The target is a homing endonuclease LAGLIDADG domain-containing protein from unclassified Candidatus Omnitrophota, possibly just one domain of it. The site lies mainly on its strands and neighboring loops, where basic side chains mix with aromatic ones. The binder is a nanobody.

Target sequence: MTEMSPENVSGYVTGEGCFYAESGYDSKYKLKHRIRLAFCIEVRVDDRILLDMVKKQLGCGNVYSLDFGRYKGYEAKNWRPHVKLRISNFEDLFNKVIPFFKQHNLFGVKKQAFDIFYEIAEAIKNKKHLEEKGLEEIKALVKQLHELNKKGL

Starting nanobody: DVQLVESGGGLVQPGGSLRLSCAASGRTSGIDETGWFRQAPGKEREFVVAISRSGRTADAVSLEGRFTISRDNAKNTVYLQINSLRPEDTAVYYCASARPSGFGELSSVDDADYWGQGTLVTVSS

Predicted complex (target, then binder):
Amino acid sequence: MTEMSPENVSGYVTGEGCFYAESGYDSKYKLKHRIRLAFCIEVRVDDRILLDMVKKQLGCGNVYSLDFGRYKGYEAKNWRPHVKLRISNFEDLFNKVIPFFKQHNLFGVKKQAFDIFYEIAEAIKNKKHLEEKGLEEIKALVKQLHELNKKGL
Amino acid sequence: DVQLVESGGGLVQPGGSLRLSCAASGRTSGIDETGWFRQAPGKEREFVVAISRSGRTADAVSLEGRFTISRDNAKNTVYLQINSLRPEDTAVYYCASARPSGFGELSSVDDADYWGQGTLVTVSS
């Protein structure tokens, strides 16, 4: 299999990757909020090989195909099937994904998104989300990350 | 508050087919995604397929399209059709479901909010 270099991966992710976070209500938690992180890339099915190459370099993640089938709206549009690489396991994000992009730099808006993503991950690792003040700081970072991801279109 | 019950596992020949069922009960109106994971002996539980409330499906690319998910909303039941069975498909198959979230996807063990008890599929070698 043709391989991407680490710098090929960082360049590709600068253009096509997404670092995102979600803050939501969850009554199971003491502070009633759950924070989740994920990294993903979604491409046309024709480009699946690129996701396999990224997964090989990162050493983690799930690659799956998405089929919208014959739903209303999709039958009236020329949508093509997609594949997605997604990493949502915190240990993989913190121990594999984040170190990779600290060593193999991202650029532009994606670098800014990664920096916020990393700050959230560090706060979670240090259990700051278990304190009220720390959780509010993380929720503000999640909001900043959402706004930044909108700019990336 | 949601219960998932798998059925349909058993012993099958290589090259054969099998259909698993997952019946959901309880507060099912709060479920956005339902799907299947599997765990082979000595291995970690892995994603197989999922279906959303809208009918969008996702399937692990490594399984080469041999696993198909479908849903019967009237019965609150999701089905897994497994074709061209191979000995490496031997595993306990788990139904899982997820509440609505900003991620909107069930594709990793970490996404699941509810799990069934599992049903064993054995493919003879």
């Amino acid at each position: 299999m043709t391989e991407m270099s680490p710098e090929n991966v960082s360049g590709y992710v600068t253009g096509e990757g997404c670092f995102y976070a979600e803050s939501g209500y969850d009554s199971k938690y003491k502070l009633k909020h759950r924070i989740r992180l994920a990294f993903c890339i979604e491409v046309r099915v024709d480009d699946r090989i690129l996701l396999d190459m990224v997964k090989k370099q990162l050493g983690c993640g799930n690659v799956y195909s998405l089929d919208f089938g014959r739903y209303k709206g999709y039958e009236a549009k020329n949508w093509r099937p997609h594949v997605k690489l997604r990493i949502s396991n915190f240990e993989d994000l913190f121990n594999k994904v984040i170190p990779f992009f600290k060593q193999h730099n991202l650029f532009g808006v994606k670098k800014q998104a990664f920096d916020i993503f990393y700050e959230i991950a560090e706060a979670i690792k240090n259990k700051k989300h278990l304190e009220e003040k720390g959780l509010e700081e993380i929720k503000a970072l999640v909001k900043q990350l959402h706004e930044l991801n909108k700019k990336g279109l | 508050d949601v219960q998932l019950v798998e059925s349909g596992g058993g012993l099958v020949q290589p090259g054969g087919s099998l259909r698993l069922s997952c019946a959901a009960s309880g507060r099912t109106s709060g479920i956005d995604e339902t799907g299947w994971f599997r765990q082979a002996p000595g291995k970690e539980r892995e994603f197989v397929v999922a279906i959303s409330r809208s009918g969008r499906t996702a399937d692990a690319v490594s399984l080469e399209g041999r696993f198909t998910i479908s849903r019967d909303n009237a019965k609150n039941t999701v089905y897994l059709q497994i074709n061209s069975l191979r000995p490496e498909d031997t595993a306990v198959y788990y139904c899982a479901s997820a509440r609505p979230s900003g991620f909107g996807e069930l594709s990793s063990v970490d996404d699941a909010d509810y799990w069934g008890q599992g049903t064993l599929v054995t493919v003879s070698s």

Numbering runs sequentially along each chain, without an antibody scheme. All structures and effects here are computed rather than measured, and real binding may differ. Each round makes replacements in the working design, the best so far, and they are discarded unless said to be kept.

Q: Round 1. True or false: G to P at position 55, R to N at position 56, D to E at position 59 and S to E at position 107 together strengthen predicted binding.

A: False; predicted binding gets far weaker. No reliable bound structure emerges. Before, the binder's R56 rested on target F68, its D59 hydrogen-bonded to target S65, and its S107 to target N62, Y64 and R86. No single replacement can be blamed.

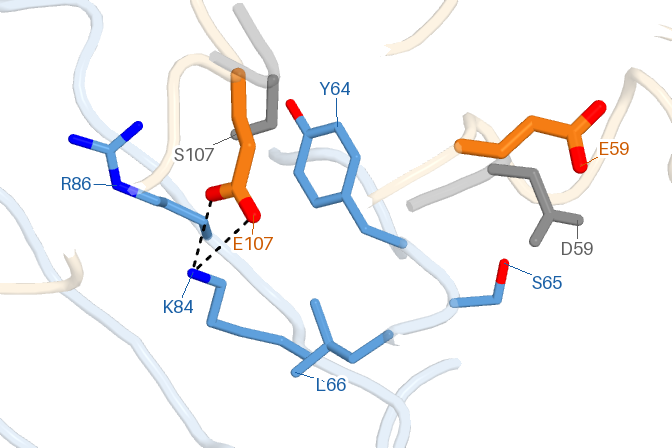
S to E at position 107 and D to E at position 59 near target Y64, S65 and R86, with old side chains gray, new ones orange and target residues blue. Each close-up shows one of several predicted models, with close polar atoms joined by dashes; the text follows the consensus of the predictions, so the two can differ.

Q: Round 2. Is the variant with F to A at position 103, S to N at position 107, S to G at position 108 and D to E at position 111 predicted to bind more strongly?

A: No, it appears to bind far more weakly. The binder's F103, in CDR3, lay against target Y20, E22, R36, L37, A38 and R86; alanine packs only on E22. Losing that bulk plausibly contributes, and a new salt bridge from binder E111 to target R36 does not rescue the combination.

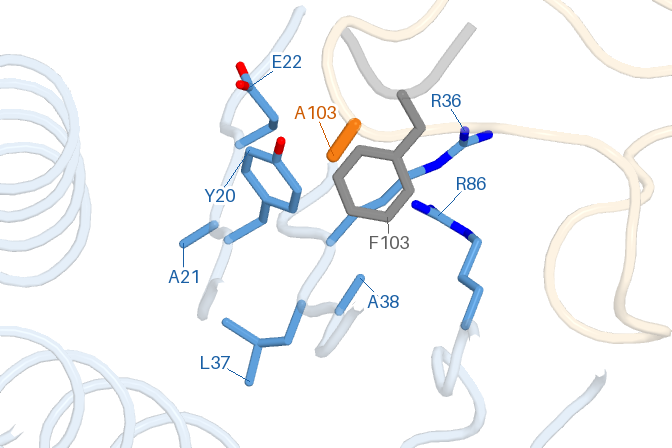
F to A at position 103, with target Y20, E22, R36 and R86.

Q: Round 3. Will the target be bound less tightly after D to S at position 113?

A: Yes, less tightly in the prediction. This CDR3 aspartate formed salt bridges with target R34 and R36. Neutral serine hardly reaches the target, probably leaving those positive charges less well compensated.

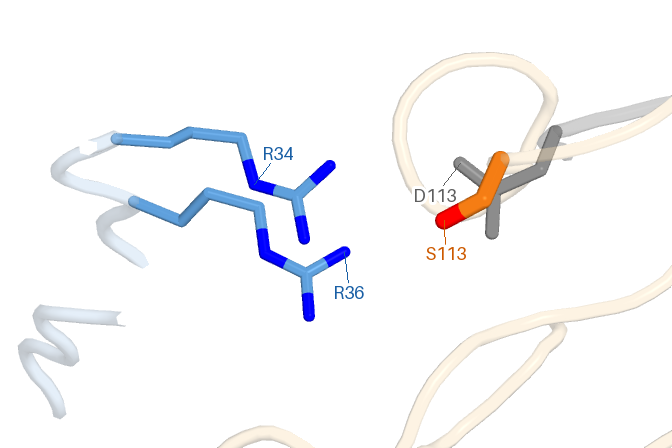
D to S at position 113, with target R34 and R36.

Q: Round 4. I need a binder at least as good as the working design. Does A to E at position 58 clear that bar?

A: No, it is predicted to fall short. This CDR2 residue still packs on target Y64 and now reaches L66, but binder D59 and S107 lose hydrogen bonds to target S65 and Y64. A longer, charged side chain may fit this largely nonpolar spot poorly.

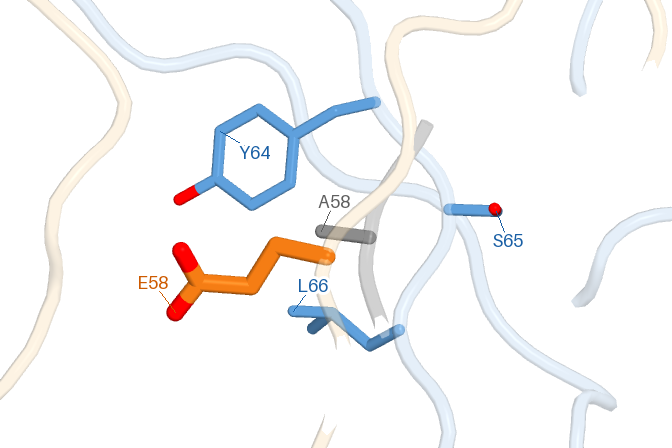
A to E at position 58, with target Y64, S65 and L66.

Q: Round 5. True or false: S to A at position 54, G to Q at position 102, E to D at position 105 and S to N at position 107 together strengthen predicted binding.

A: False; predicted binding gets weaker. Binder A54 and Q102 gain packing on target Y71 and E22, respectively. However, binder D105 keeps the salt bridge to target K84 while losing the one to R86, so its shorter reach may be a cost.

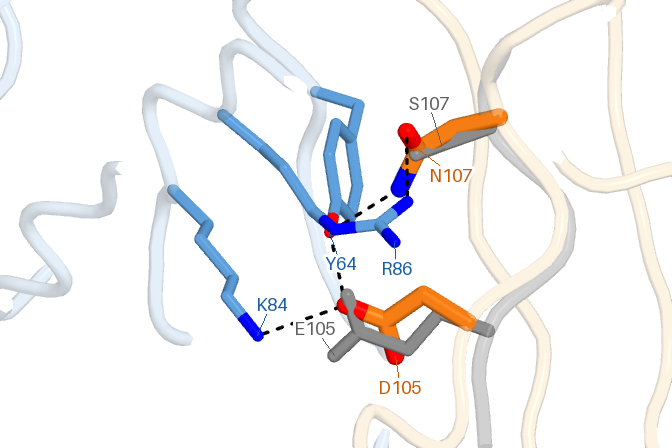
E to D at position 105 and S to N at position 107, with target Y64, K84 and R86.

Q: Round 6. Is the variant with T to G at position 57, R to Y at position 99, S to H at position 107 and D to S at position 111 predicted to bind more strongly?

A: No, it appears to bind far more weakly, with no dependable placement on the target. The binder's R99 and D111 had formed salt bridges with target D26 and R86, respectively, and its T57 backbone had paired with target D67. Their roles cannot be separated here.

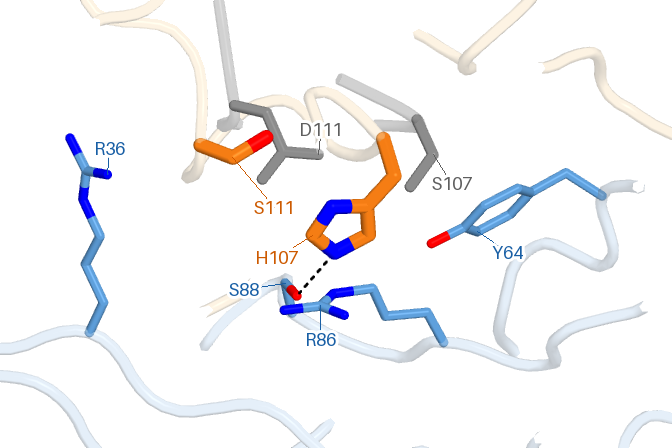
S to H at position 107 and D to S at position 111, with target Y64 and R86.

Q: Round 7. Will the target be bound less tightly after D to N at position 111 alone?

A: Yes, far less tightly in the prediction, which no longer settles on a complex. Asparagine is about aspartate's size but uncharged, suggesting that this CDR3 residue's salt bridge with target R86 anchors the interface.

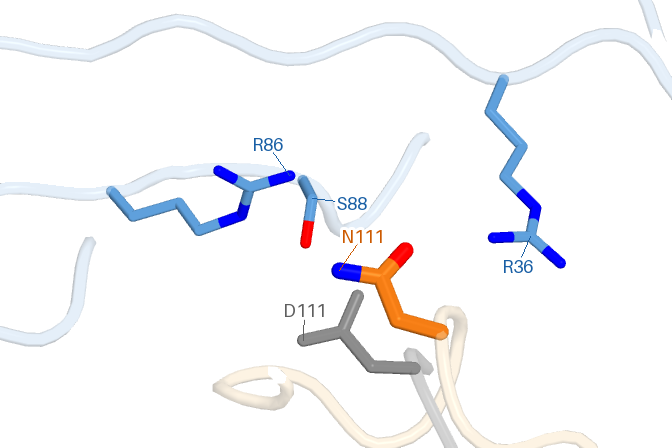
D to N at position 111, with target R36, R86 and S88.

Q: Round 8. Does D to Y at position 113 at least match the working design?

A: No, it is predicted to fall short. Tyrosine trades the salt bridges with target R34 and R36 for packing on target D26 and K28. With serine also weaker here, negative charge seems more useful than bulk.

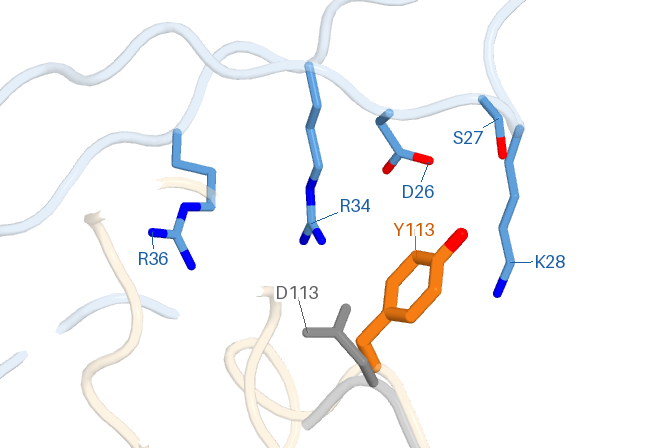
D to Y at position 113, with target D26, K28, R34 and R36.

Q: Round 9. True or false: G to T at position 55, S to A at position 108, D to S at position 110 and D to G at position 111 together strengthen predicted binding.

A: False; predicted binding gets far weaker, and the binder's placement is uncertain. Binder D110 had hydrogen-bonded to target N89, but given round 7, removing the charge facing target R86 could be enough by itself.

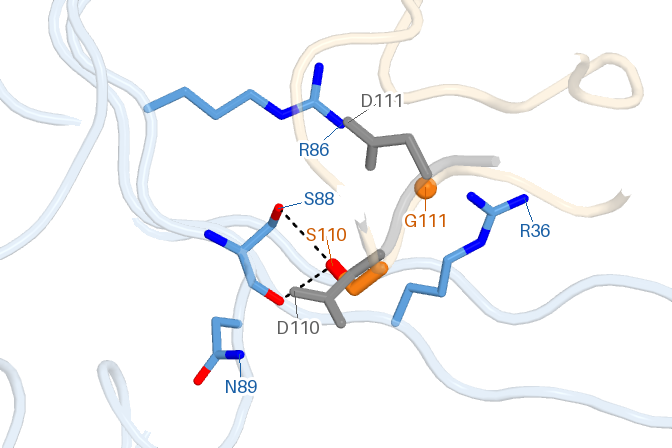
D to S at position 110 and D to G at position 111, with target R86 and N89.

Q: Round 10. Is the variant with F to Y at position 103 predicted to bind more strongly?

A: Yes, it appears to bind more strongly, and it becomes the working design. Tyrosine retains most of the ring's packing and adds hydrogen bonds to the backbone of target L37 and S88. Its hydroxyl probably helps by finding partners at the edge of the patch.

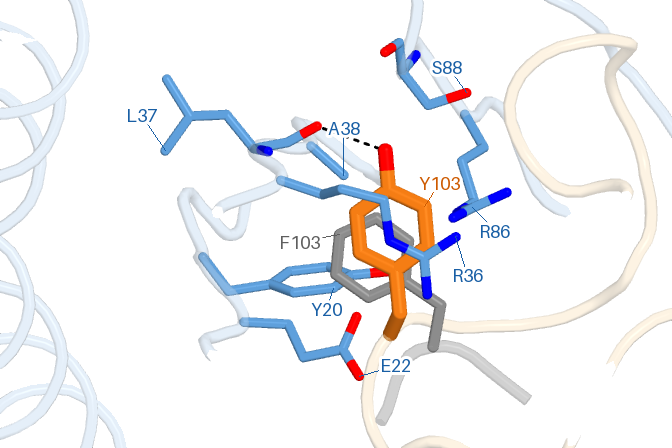
F to Y at position 103, with target R36, L37, R86 and S88.

Q: Round 11. Will the target be bound less tightly after S to Q at position 107?

A: Yes, far less tightly in the prediction. Glutamine still packs on target Y64, but this CDR3 position loses its hydrogen bonds to target N62, Y64 and R86. Binder Y103 also loses contact with target L37, suggesting that the longer side chain displaces the loop.

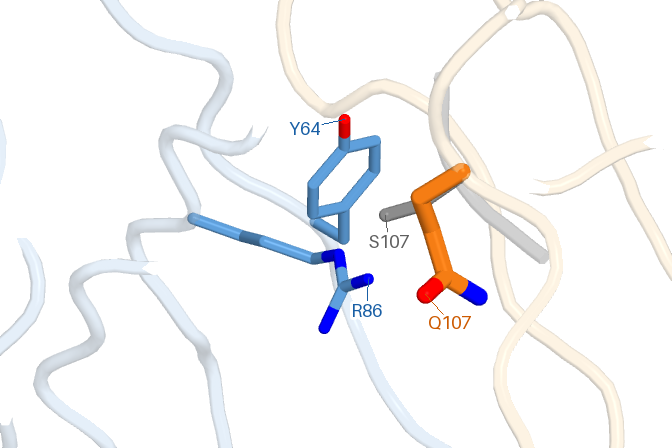
S to Q at position 107, with target Y64 and R86.

Q: Round 12. Do D to E at position 59, S to D at position 101, Y to R at position 103 and D to Q at position 110 together at least match the working design?

A: No, they are predicted to fall far short. Binder D101 gains salt bridges with target R34 and R36, but binder R103 gives up most of the ring's contacts and sits near target K84. Lost packing and charge repulsion are plausible causes, though neither is isolated.

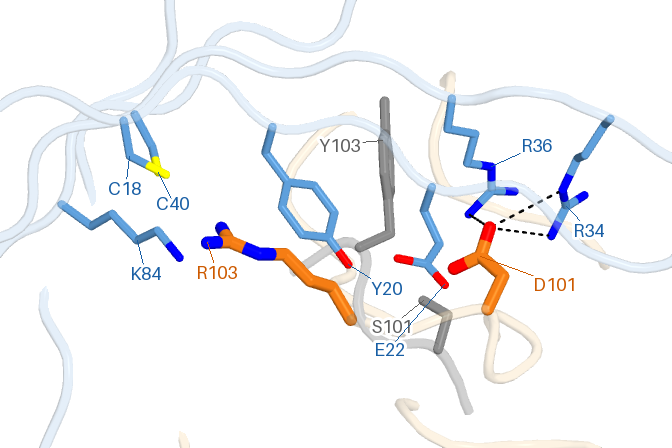
Y to R at position 103 and S to D at position 101, with target Y20, R34, R36 and K84.

Q: Round 13. True or false: R to D at position 99, G to F at position 104, S to W at position 107 and D to E at position 111 together strengthen predicted binding.

A: False; predicted binding gets far weaker. The new rings add packing, but binder W107 loses the hydrogen bonds to target N62 and R86, and binder D99 loses the salt bridge with target D26. Binder E111 still pairs with target R86, so that pairing alone seems insufficient.

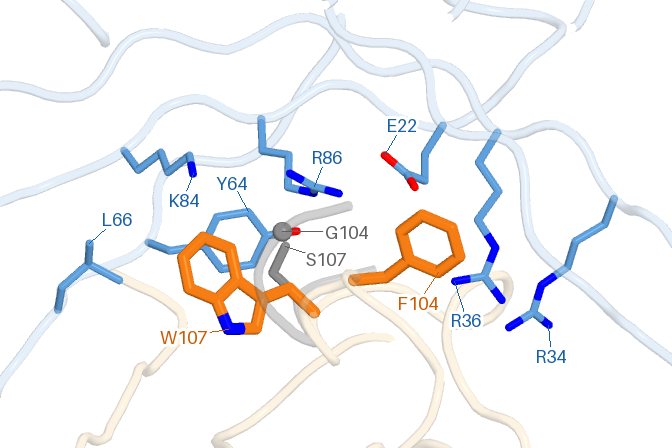
S to W at position 107 and G to F at position 104, with target E22, R36, Y64 and R86.

Q: Round 14. Is the variant with S to W at position 54, D to T at position 59, G to L at position 102 and Y to F at position 103 predicted to bind more strongly?

A: Yes, it appears to bind more strongly, and all four replacements enter the working design. Binder W54 in CDR2 and L102 in CDR3 pack on target Y71 and E22, respectively, which their small predecessors only grazed. Binder T59 preserves backbone pairing with target S65, and the restored phenylalanine packs broadly. Added contact surface may explain the gain, but the credit cannot be divided.

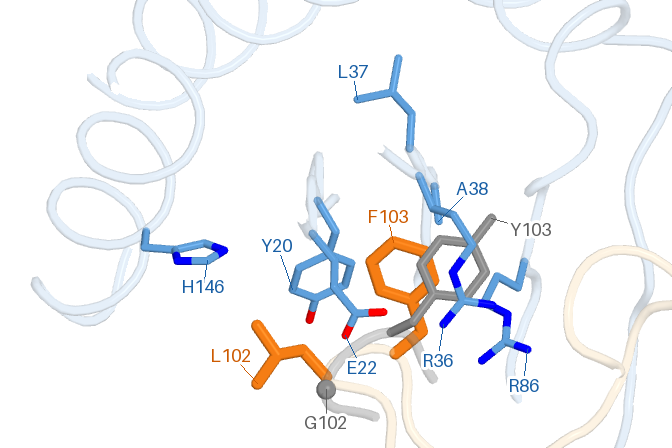
Y to F at position 103 and G to L at position 102, with target Y20, E22, R36 and R86.

Q: Round 15. Will the target be bound less tightly after F to L at position 103?

A: No, about equally tightly in the prediction, so phenylalanine stays. Leucine covers the same patch except for packing on target R86, which also loses its salt bridge with binder E105. Hydrophobic bulk apparently suffices here without a ring.

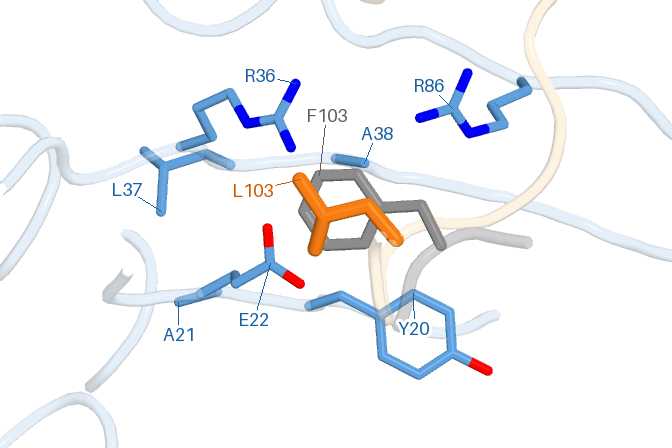
F to L at position 103, with target Y20, A21, L37 and R86.

Q: Round 16. Do W to S at position 54, T to D at position 59, E to D at position 105 and S to V at position 107 together at least match the working design?

A: No, they are predicted to fall short. Packing on target Y71 fades, binder D105 again lacks the salt bridge to target R86, and binder V107 has no hydroxyl to offer target Y64 or R86. Any of these losses could contribute.

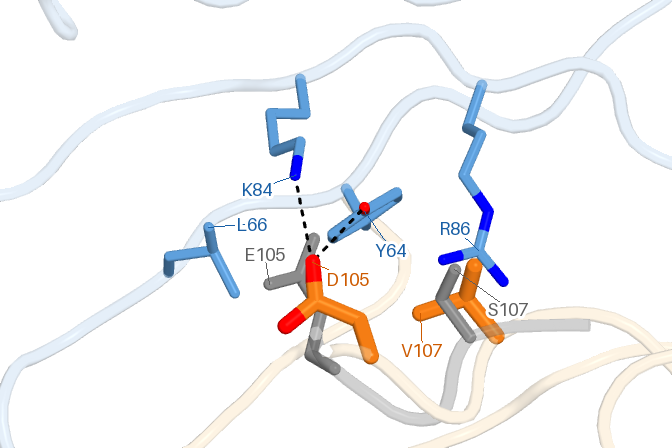
E to D at position 105 and S to V at position 107, with target Y64, K84 and R86.

Q: Round 17. True or false: L to F at position 106 strengthens predicted binding.

A: False; predicted binding gets weaker. This CDR3 leucine only brushed target R86, and phenylalanine makes no consistent contact. The contacts do not explain the decline.

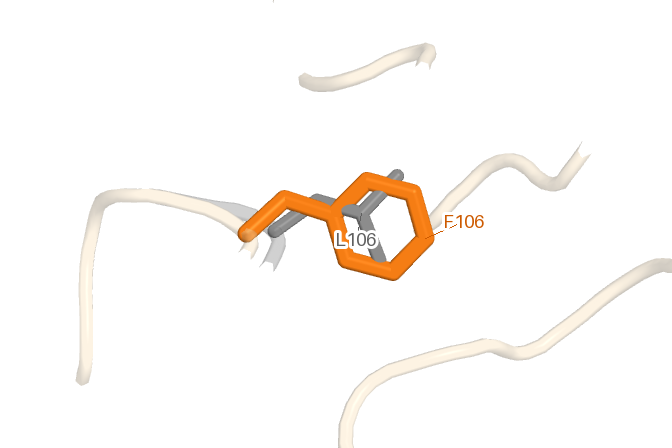
L to F at position 106, with no target residue close enough to draw.

Q: Round 18. Is the variant with S to T at position 107 predicted to bind more strongly?

A: No, it appears comparable, so serine stays. Threonine keeps the hydrogen bonds to target N62 and R86, though not Y64, while binder W54 slips off target Y71. A small side chain with a hydroxyl seems to suit this spot.

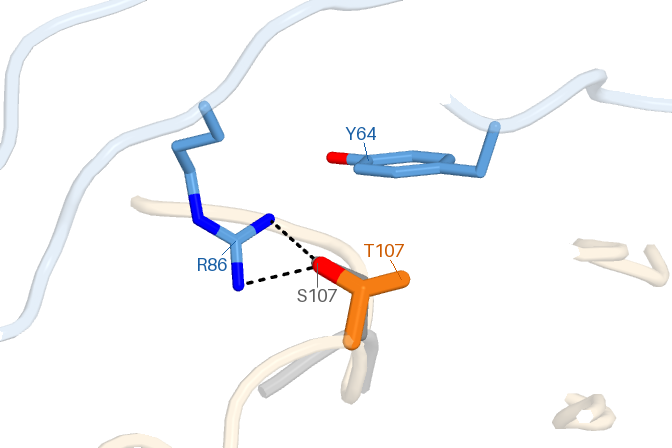
S to T at position 107, with target Y64 and R86.

The best design overall comes from round 14, with a confidently modelled interface and far stronger predicted binding than the start. It carries S to W at position 54, D to T at position 59 and G to L at position 102.

Final nanobody: DVQLVESGGGLVQPGGSLRLSCAASGRTSGIDETGWFRQAPGKEREFVVAISRWGRTATAVSLEGRFTISRDNAKNTVYLQINSLRPEDTAVYYCASARPSLFGELSSVDDADYWGQGTLVTVSS

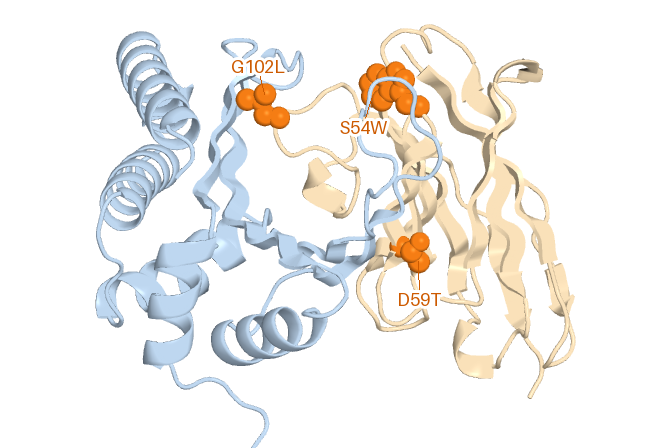
The final complex, with the target pale blue, the binder pale orange and side chains that differ from the start as orange spheres.

Against this target, the predictions favor an acidic CDR3: binder D111 facing target R86, binder D113 facing R34 and, less certainly, binder E105 spanning K84 and R86. Binder position 103 wants a large, mostly hydrophobic side chain (F, Y or L) against target E22, R36, L37 and A38, and position 107 wants serine or threonine beside target Y64 and R86.

Binder positions 57, 59 and 61 pair with the target's backbone at D67, S65 and V63, and alanine suits binder position 58 between them. Larger side chains at binder positions 54 and 102 are favored only as part of a combination.

The predictions argue against neutralizing binder position 111 or 113, and against glutamate at 58, phenylalanine at 106 or a long side chain at 107. Alanine and arginine at 103 are also suspect, though each was tried only alongside other replacements.